The starting design is a 64-residue helical minibinder that lays its second and third helices against a mostly helical surface of its target, a DUF2018 domain-containing protein from Sulfurospirillum.

Target sequence: MKDLFLNPYAIISGSMRLGDDMLHMDEDDFLVGTPQSKFFDVMFHANRTIVEDALLNCVERHVAMESILEELASKYDIDLEQEIMNFKYEKQDEMHHRKMDFFISTVGDVLTKNE

Starting design: MKAMIRFLERAIARTNDPEERDLFEALLRYVRKMAKEGGAEAARKARRALFYHIPRAKEVLRRQ

Structure prediction before any mutation:
Amino acid sequence: MKDLFLNPYAIISGSMRLGDDMLHMDEDDFLVGTPQSKFFDVMFHANRTIVEDALLNCVERHVAMESILEELASKYDIDLEQEIMNFKYEKQDEMHHRKMDFFISTVGDVLTKNE
Amino acid sequence: MKAMIRFLERAIARTNDPEERDLFEALLRYVRKMAKEGGAEAARKARRALFYHIPRAKEVLRRQ
Repeated sequence: MKDLFLNPYAIISGSMRLGDDMLHMDEDDFLVGTPQSKFFDVMFHANRTIVEDALLNCVERHVAMESILEELASKYDIDLEQEIMNFKYEKQDEMHHRKMDFFISTVGDVLTKNE
Repeated sequence: MKAMIRFLERAIARTNDPEERDLFEALLRYVRKMAKEGGAEAARKARRALFYHIPRAKEVLRRQ
């Protein structure tokens, strides 16, 4: 990330030099943002009702999964909070990949206007 | 959907940037998932996600 702020392609972002920018655009296309930043761009700029529905579905799914996990953890004498923290800190690569999958999938749904 | 998959496979093979590879692989997982679901809506979701994250893909795939 830090190197991206010093990248001359990021500085040239104005699209004012179409011919020259086209020669360098492959790198600009790949360096413009991340799935996370693009996810937030969609959430802040898409239709409000569509965004609210998407977020509420996420909240409902979270509550349901948490309730199921709490019941299973109690049944098997598992410290659920500890397991969540262990996953977040010990499996950061898997957490990263799963977050990217979520951001991409959710953006796809919102941009397609699931009505 | 085959064109989008082929585009992403080539992008993965060409990149030396781990962040680009992570993005391309995540998009490939998503496009393959949508291909399995099938139908026009799944194809639209895949296309919209791909072009939103890699805008240049729109031009490349239009030619192919």

The binder's helix 2 covers target Met100 and Ile104, while helix 3 reaches from target Pro35 and Lys38 to Leu111 and Thr112. All structures and binding outcomes here are computed predictions, not assay measurements. Each variant mutates the baseline, the best binder so far.

Problem: Binder Ala26, in helix 2, rests on target Met100. What does Ala26Gly do?

Solution: The variant is predicted to bind worse. Glycine only grazes target Met100, Asp101 and Ile104, the binder shifts, and its Tyr52 loses a hydrogen bond to target Lys38. The methyl group may help steady this particular baseline.

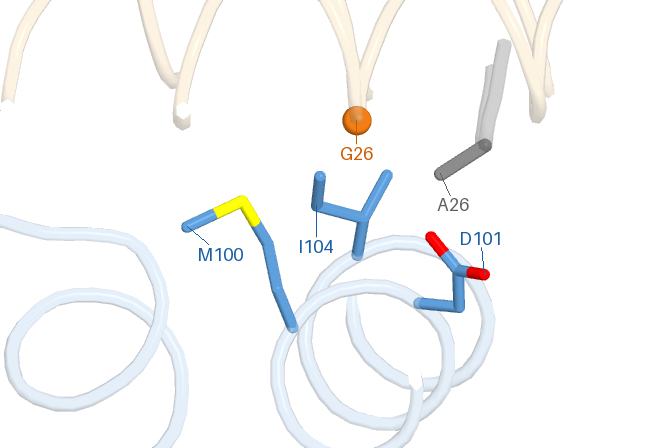
Ala26Gly, with the old side chain gray, the new orange, and target Met100, Asp101 and Ile104 blue. Throughout, dashed lines are the polar contacts of just the one model drawn; the description keeps to bonds found in a majority of the models.

Problem: Binder Lys45, in helix 3, touches target Thr112 and forms a salt bridge with Asp109. How does Lys45Glu fare?

Solution: Predicted binding is far worse, and the binder cannot be placed reliably. Trading attraction to target Asp109 for repulsion is the likely cause.

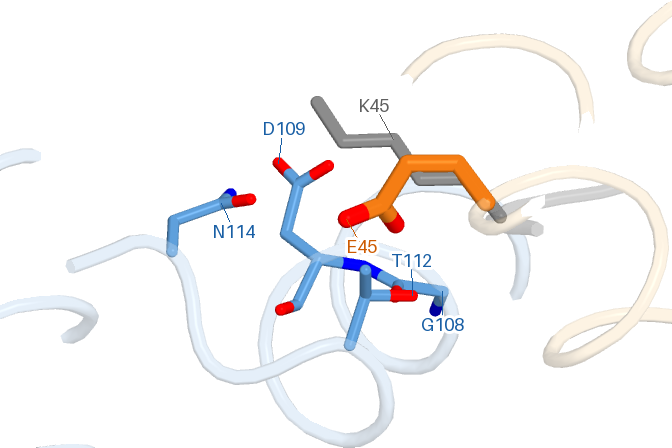
Lys45Glu, overlaid on the earlier pose, near target Asp109 and Thr112.

Problem: In helix 3, binder Tyr52 contacts target Lys38, Val42, Val107 and Leu111 and hydrogen-bonds to the Lys38 backbone. What follows from Tyr52Gln?

Solution: This design is predicted to bind worse. The pose moves, and glutamine loses the hydrogen bond and target Val42 while keeping the other contacts. It probably cannot fill this largely nonpolar site as the ring does.

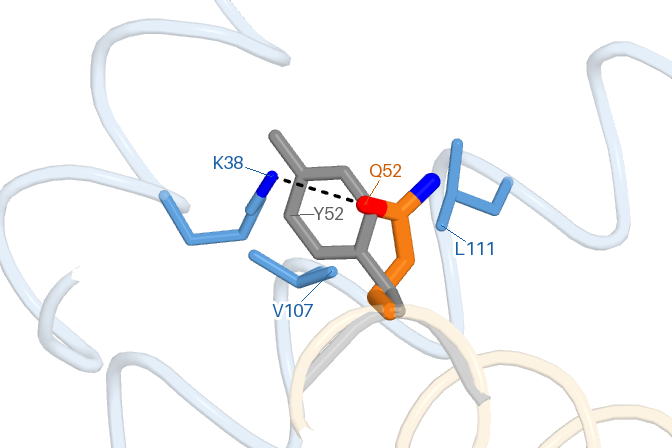
Tyr52Gln among target Lys38, Val107 and Leu111.

Problem: Binder Glu20, in helix 2, only brushes target Phe30 and Leu31. What is expected of Glu20Leu?

Solution: It is predicted to bind better and becomes the baseline. Leucine settles against target Phe30, although the binder shifts and its Asp22 loses a hydrogen bond to target His96. A hydrocarbon side chain presumably suits the aromatic ring better than a carboxylate does.

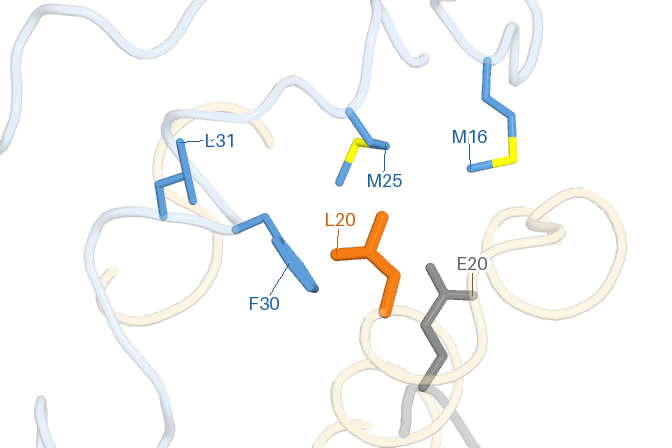
Glu20Leu beside target Phe30 and Leu31.

Problem: Binder His53, in helix 3, now lies against target Pro35, Lys38, Ile104 and Val107. How does His53Phe compare?

Solution: Better binding is predicted, and the mutation is kept. Phenylalanine has the same neighbors, and its less polar ring probably matches them more closely. In the adjusted pose, binder Asp22 regains its bond to target His96, and binder Leu23 meets target Met100.

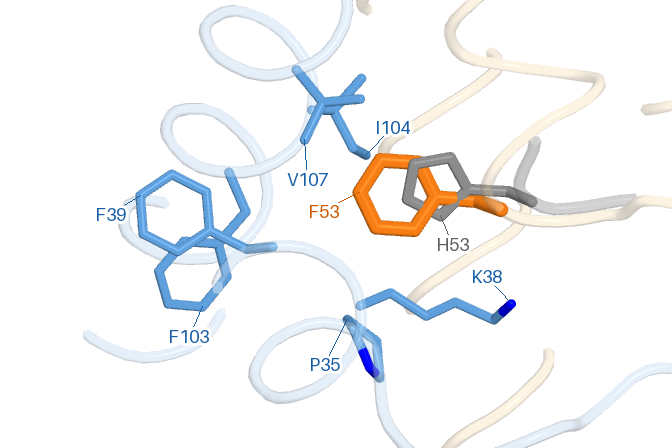
His53Phe among target Pro35, Lys38, Ile104 and Val107.

Problem: Binder Ala26 still rests on target Met100. What does Ala26Gly do on this baseline?

Solution: Predicted binding is about the same, and alanine stays. Glycine again makes only glancing contact, and binder Asp22 leaves target Met100, but the pose holds. Perhaps the revised interface depends less on this methyl group.

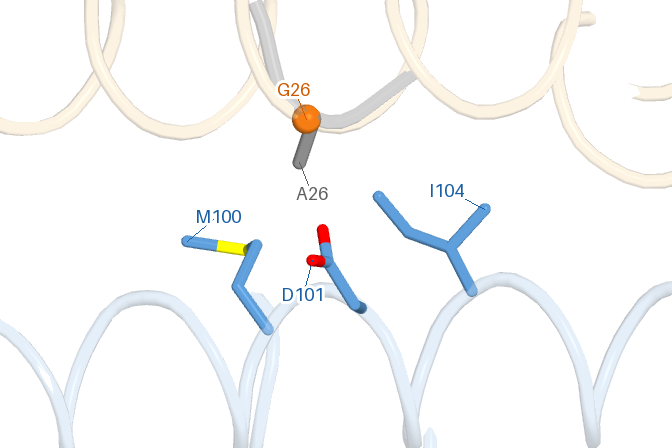
Ala26Gly facing target Met100, Asp101 and Ile104.

Problem: Binder Arg63, in helix 4, has no lasting contact with the target. What comes of Arg63Ser?

Solution: The variant is predicted to bind about as well, leaving the baseline in place. The pose shifts, but serine finds no regular partner either, suggesting that this position contributes little.

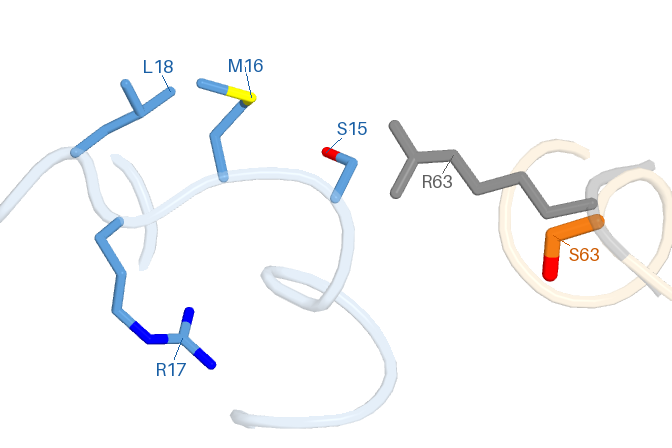
Arg63Ser with target Ser15, Met16, Arg17 and Leu18.

Problem: Binder Asp17, in a loop, touches target Glu27. What is the effect of Asp17Asn?

Solution: Predicted binding hardly changes, so aspartate remains. As the binder shifts, asparagine loses that contact and the backbone of binder Phe53 hydrogen-bonds to target Lys38. The loop contact appears dispensable.

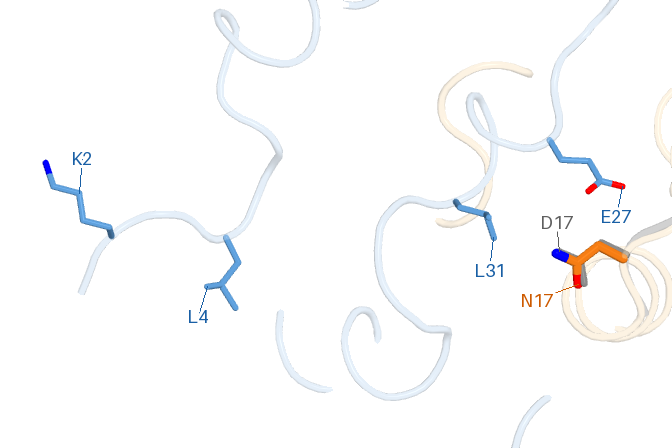
Asp17Asn with target Glu27 and Leu31.

Problem: In helix 1, binder Arg14 forms a salt bridge with target Asp20. How does Arg14Glu fare?

Solution: It is predicted to bind similarly and is not adopted. The pose moves, the bridge disappears, and glutamate just skims target Tyr9. This ion pair, away from the main interface, may be worth little.

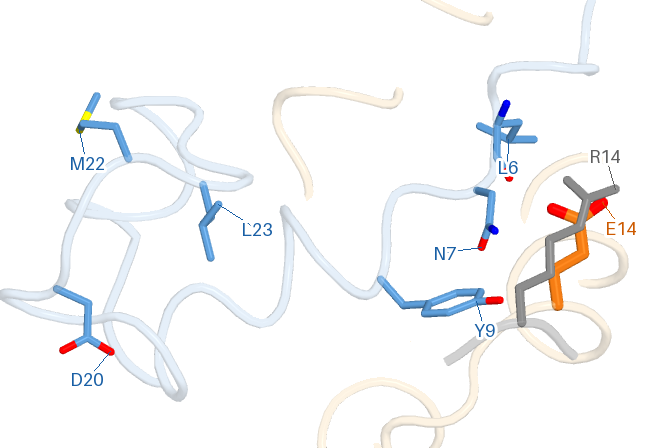
Arg14Glu near target Tyr9 and Asp20.

Problem: Binder Arg10, also in helix 1, has no consistent target partner. What does Arg10Glu do?

Solution: Predicted binding stays about level, and the baseline stands. Glutamate also lacks a partner, which may explain the tolerance. The binder shifts, and its Phe7 parts from target Met22.

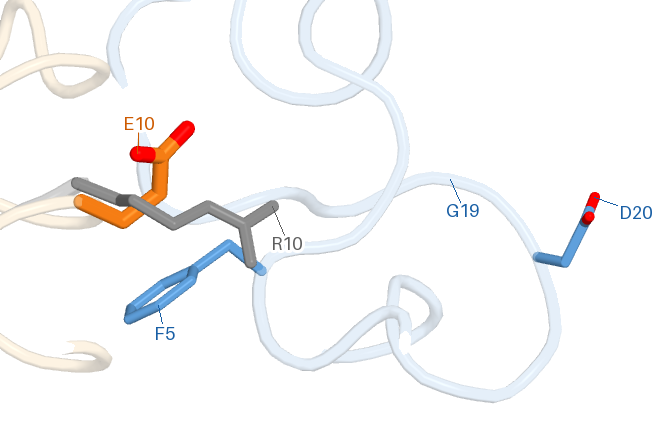
Arg10Glu with target Phe5, Gly19 and Asp20.

Problem: Binder Arg48, in helix 3, lies against target Leu111 and forms a salt bridge with Glu115. What follows from Arg48Asn?

Solution: The variant is predicted to bind better and is carried forward. Asparagine hydrogen-bonds to target Thr112 and Glu115, while binder Arg44 and Arg47 now form salt bridges with that glutamate. The shorter side chain may make room for them while supplying polar bonds of its own.

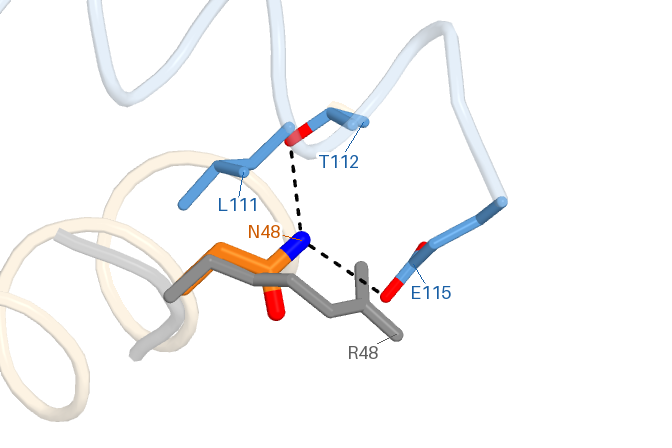
Arg48Asn beside target Leu111, Thr112 and Glu115.

Problem: Binder Lys45 now touches target Gly108 and Thr112 and still pairs with Asp109. What does Lys45Glu do here?

Solution: Worse binding is predicted. Glutamate keeps the contacts with target Gly108 and Thr112 but puts a negative charge beside Asp109, again pointing to repulsion.

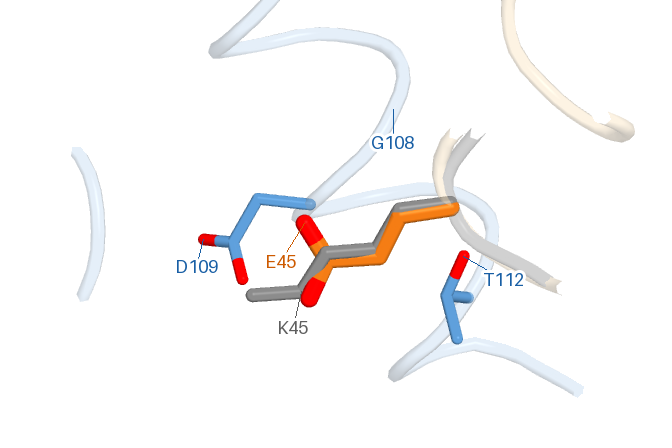
Lys45Glu against target Gly108, Asp109 and Thr112.

Problem: In helix 2, binder Tyr30 covers target Ile104 and Ser105. How does Tyr30Trp compare?

Solution: The two are predicted to bind about equally, so tyrosine stays. Tryptophan covers the same residues, suggesting that either aromatic ring serves. New contacts from binder Phe7 and Arg10 to target Met22 bring no evident net gain.

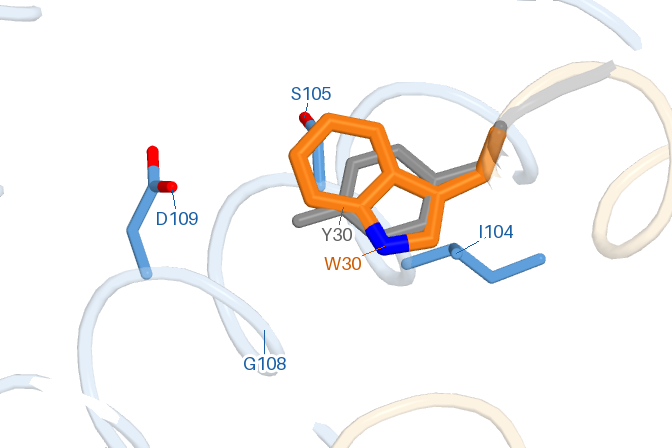
Tyr30Trp over target Ile104 and Ser105.

Problem: With binder Tyr30 still on target Ile104 and Ser105, what is expected of Tyr30Arg?

Solution: It is predicted to bind worse, although arginine keeps both contacts and adds a salt bridge to target Asp109. The contacts alone do not explain this. Possibly a flexible, charged chain covers the surface less well than a ring.

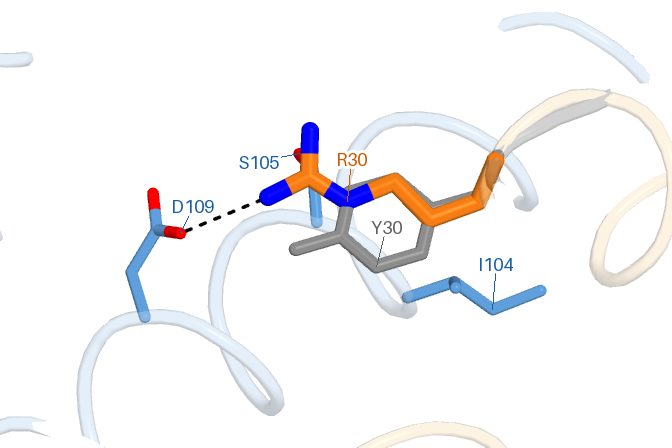
Tyr30Arg near target Ile104, Ser105 and Asp109.

Problem: Binder Leu27, in helix 2, presses against target Ile104. What comes of Leu27Lys?

Solution: The variant is predicted to bind far worse. No dependable arrangement of the complex emerges, so its contacts are unknown. Lysine probably forces a charge into the hydrophobic center of the interface, where shedding water is costly.

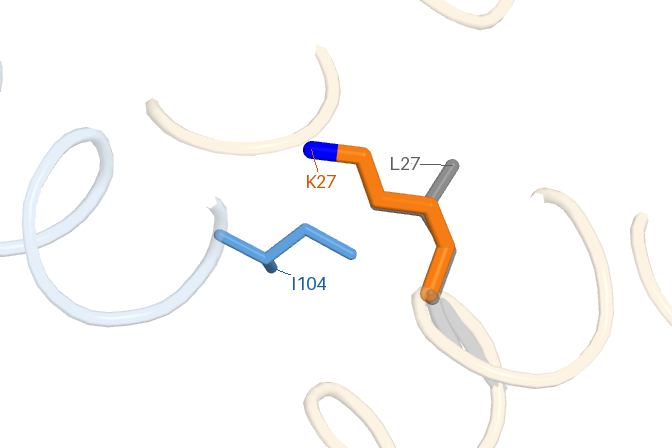
Leu27Lys, overlaid on the earlier pose, beside target Ile104.

Problem: Binder Ile54, in a loop, leans on target Phe30. What is the effect of Ile54Asp?

Solution: Little change in binding is predicted, and isoleucine is retained. Aspartate scarcely reaches target Phe30, but in the shifted pose the backbone of binder Phe53 hydrogen-bonds to target Lys38, possibly offsetting the loss.

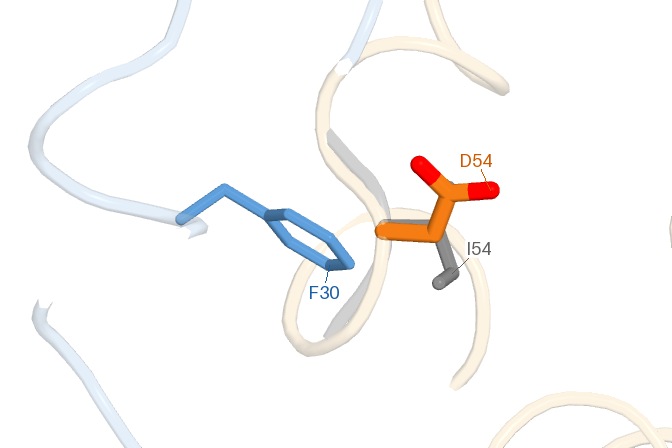
Ile54Asp near target Phe30.

Problem: Binder Ala26 sits against target Met100. How does Ala26Phe fare?

Solution: Predicted binding is worse. The ring reaches target His97, Met100 and Ile104, but the binder moves and its Leu23 loses target Met100. The extra bulk likely disturbs a close fit between helices.

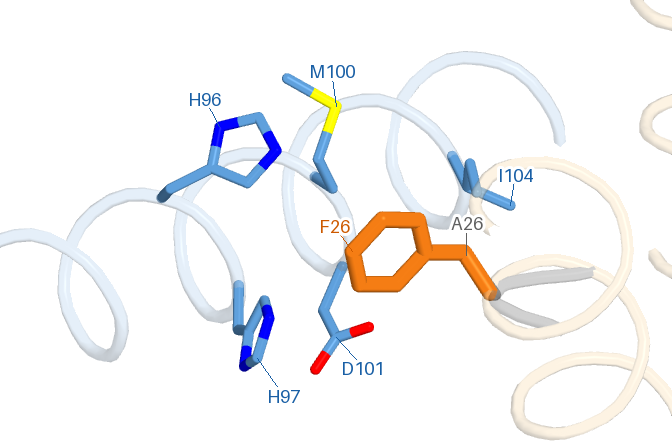
Ala26Phe among target His97, Met100 and Ile104.

The best design is Glu20Leu + His53Phe + Arg48Asn. It is predicted to bind far better than the start, with a confidently modelled interface.

Final design: MKAMIRFLERAIARTNDPELRDLFEALLRYVRKMAKEGGAEAARKARNALFYFIPRAKEVLRRQ

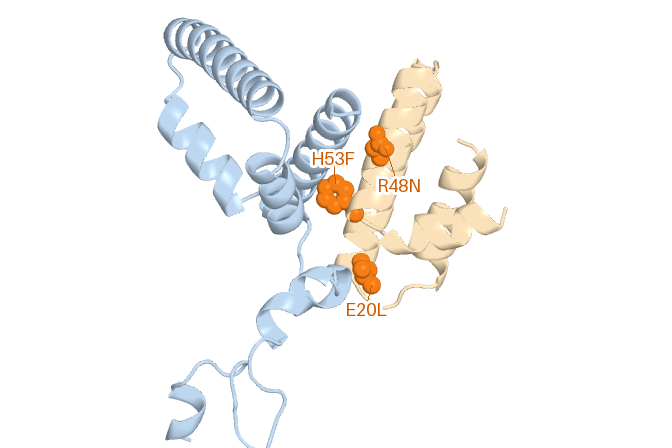
The final complex, with the target pale blue, the binder pale orange, and side chains that differ from the start as orange spheres.

Against this target, the predictions favor a hydrophobic center: binder Leu27 and an aromatic residue at 30 over target Ile104, binder Tyr52 reaching target Val42 and the Lys38 backbone, and binder Phe53 against target Pro35 and Val107. Leucine at binder position 20 extends this surface to target Phe30, while position 26 is best kept small, preferably alanine.

They also favor matched polar partners, with binder Lys45 opposite target Asp109, and binder Asn48 bonding to target Thr112 and Glu115, supported by binder Arg44 and Arg47. Binder positions 10, 14, 17, 54 and 63 each tolerate the one mutation tried. The changes to avoid are a charge at 27, an acid at 45, bulk at 26, arginine at 30 and loss of the ring at 52.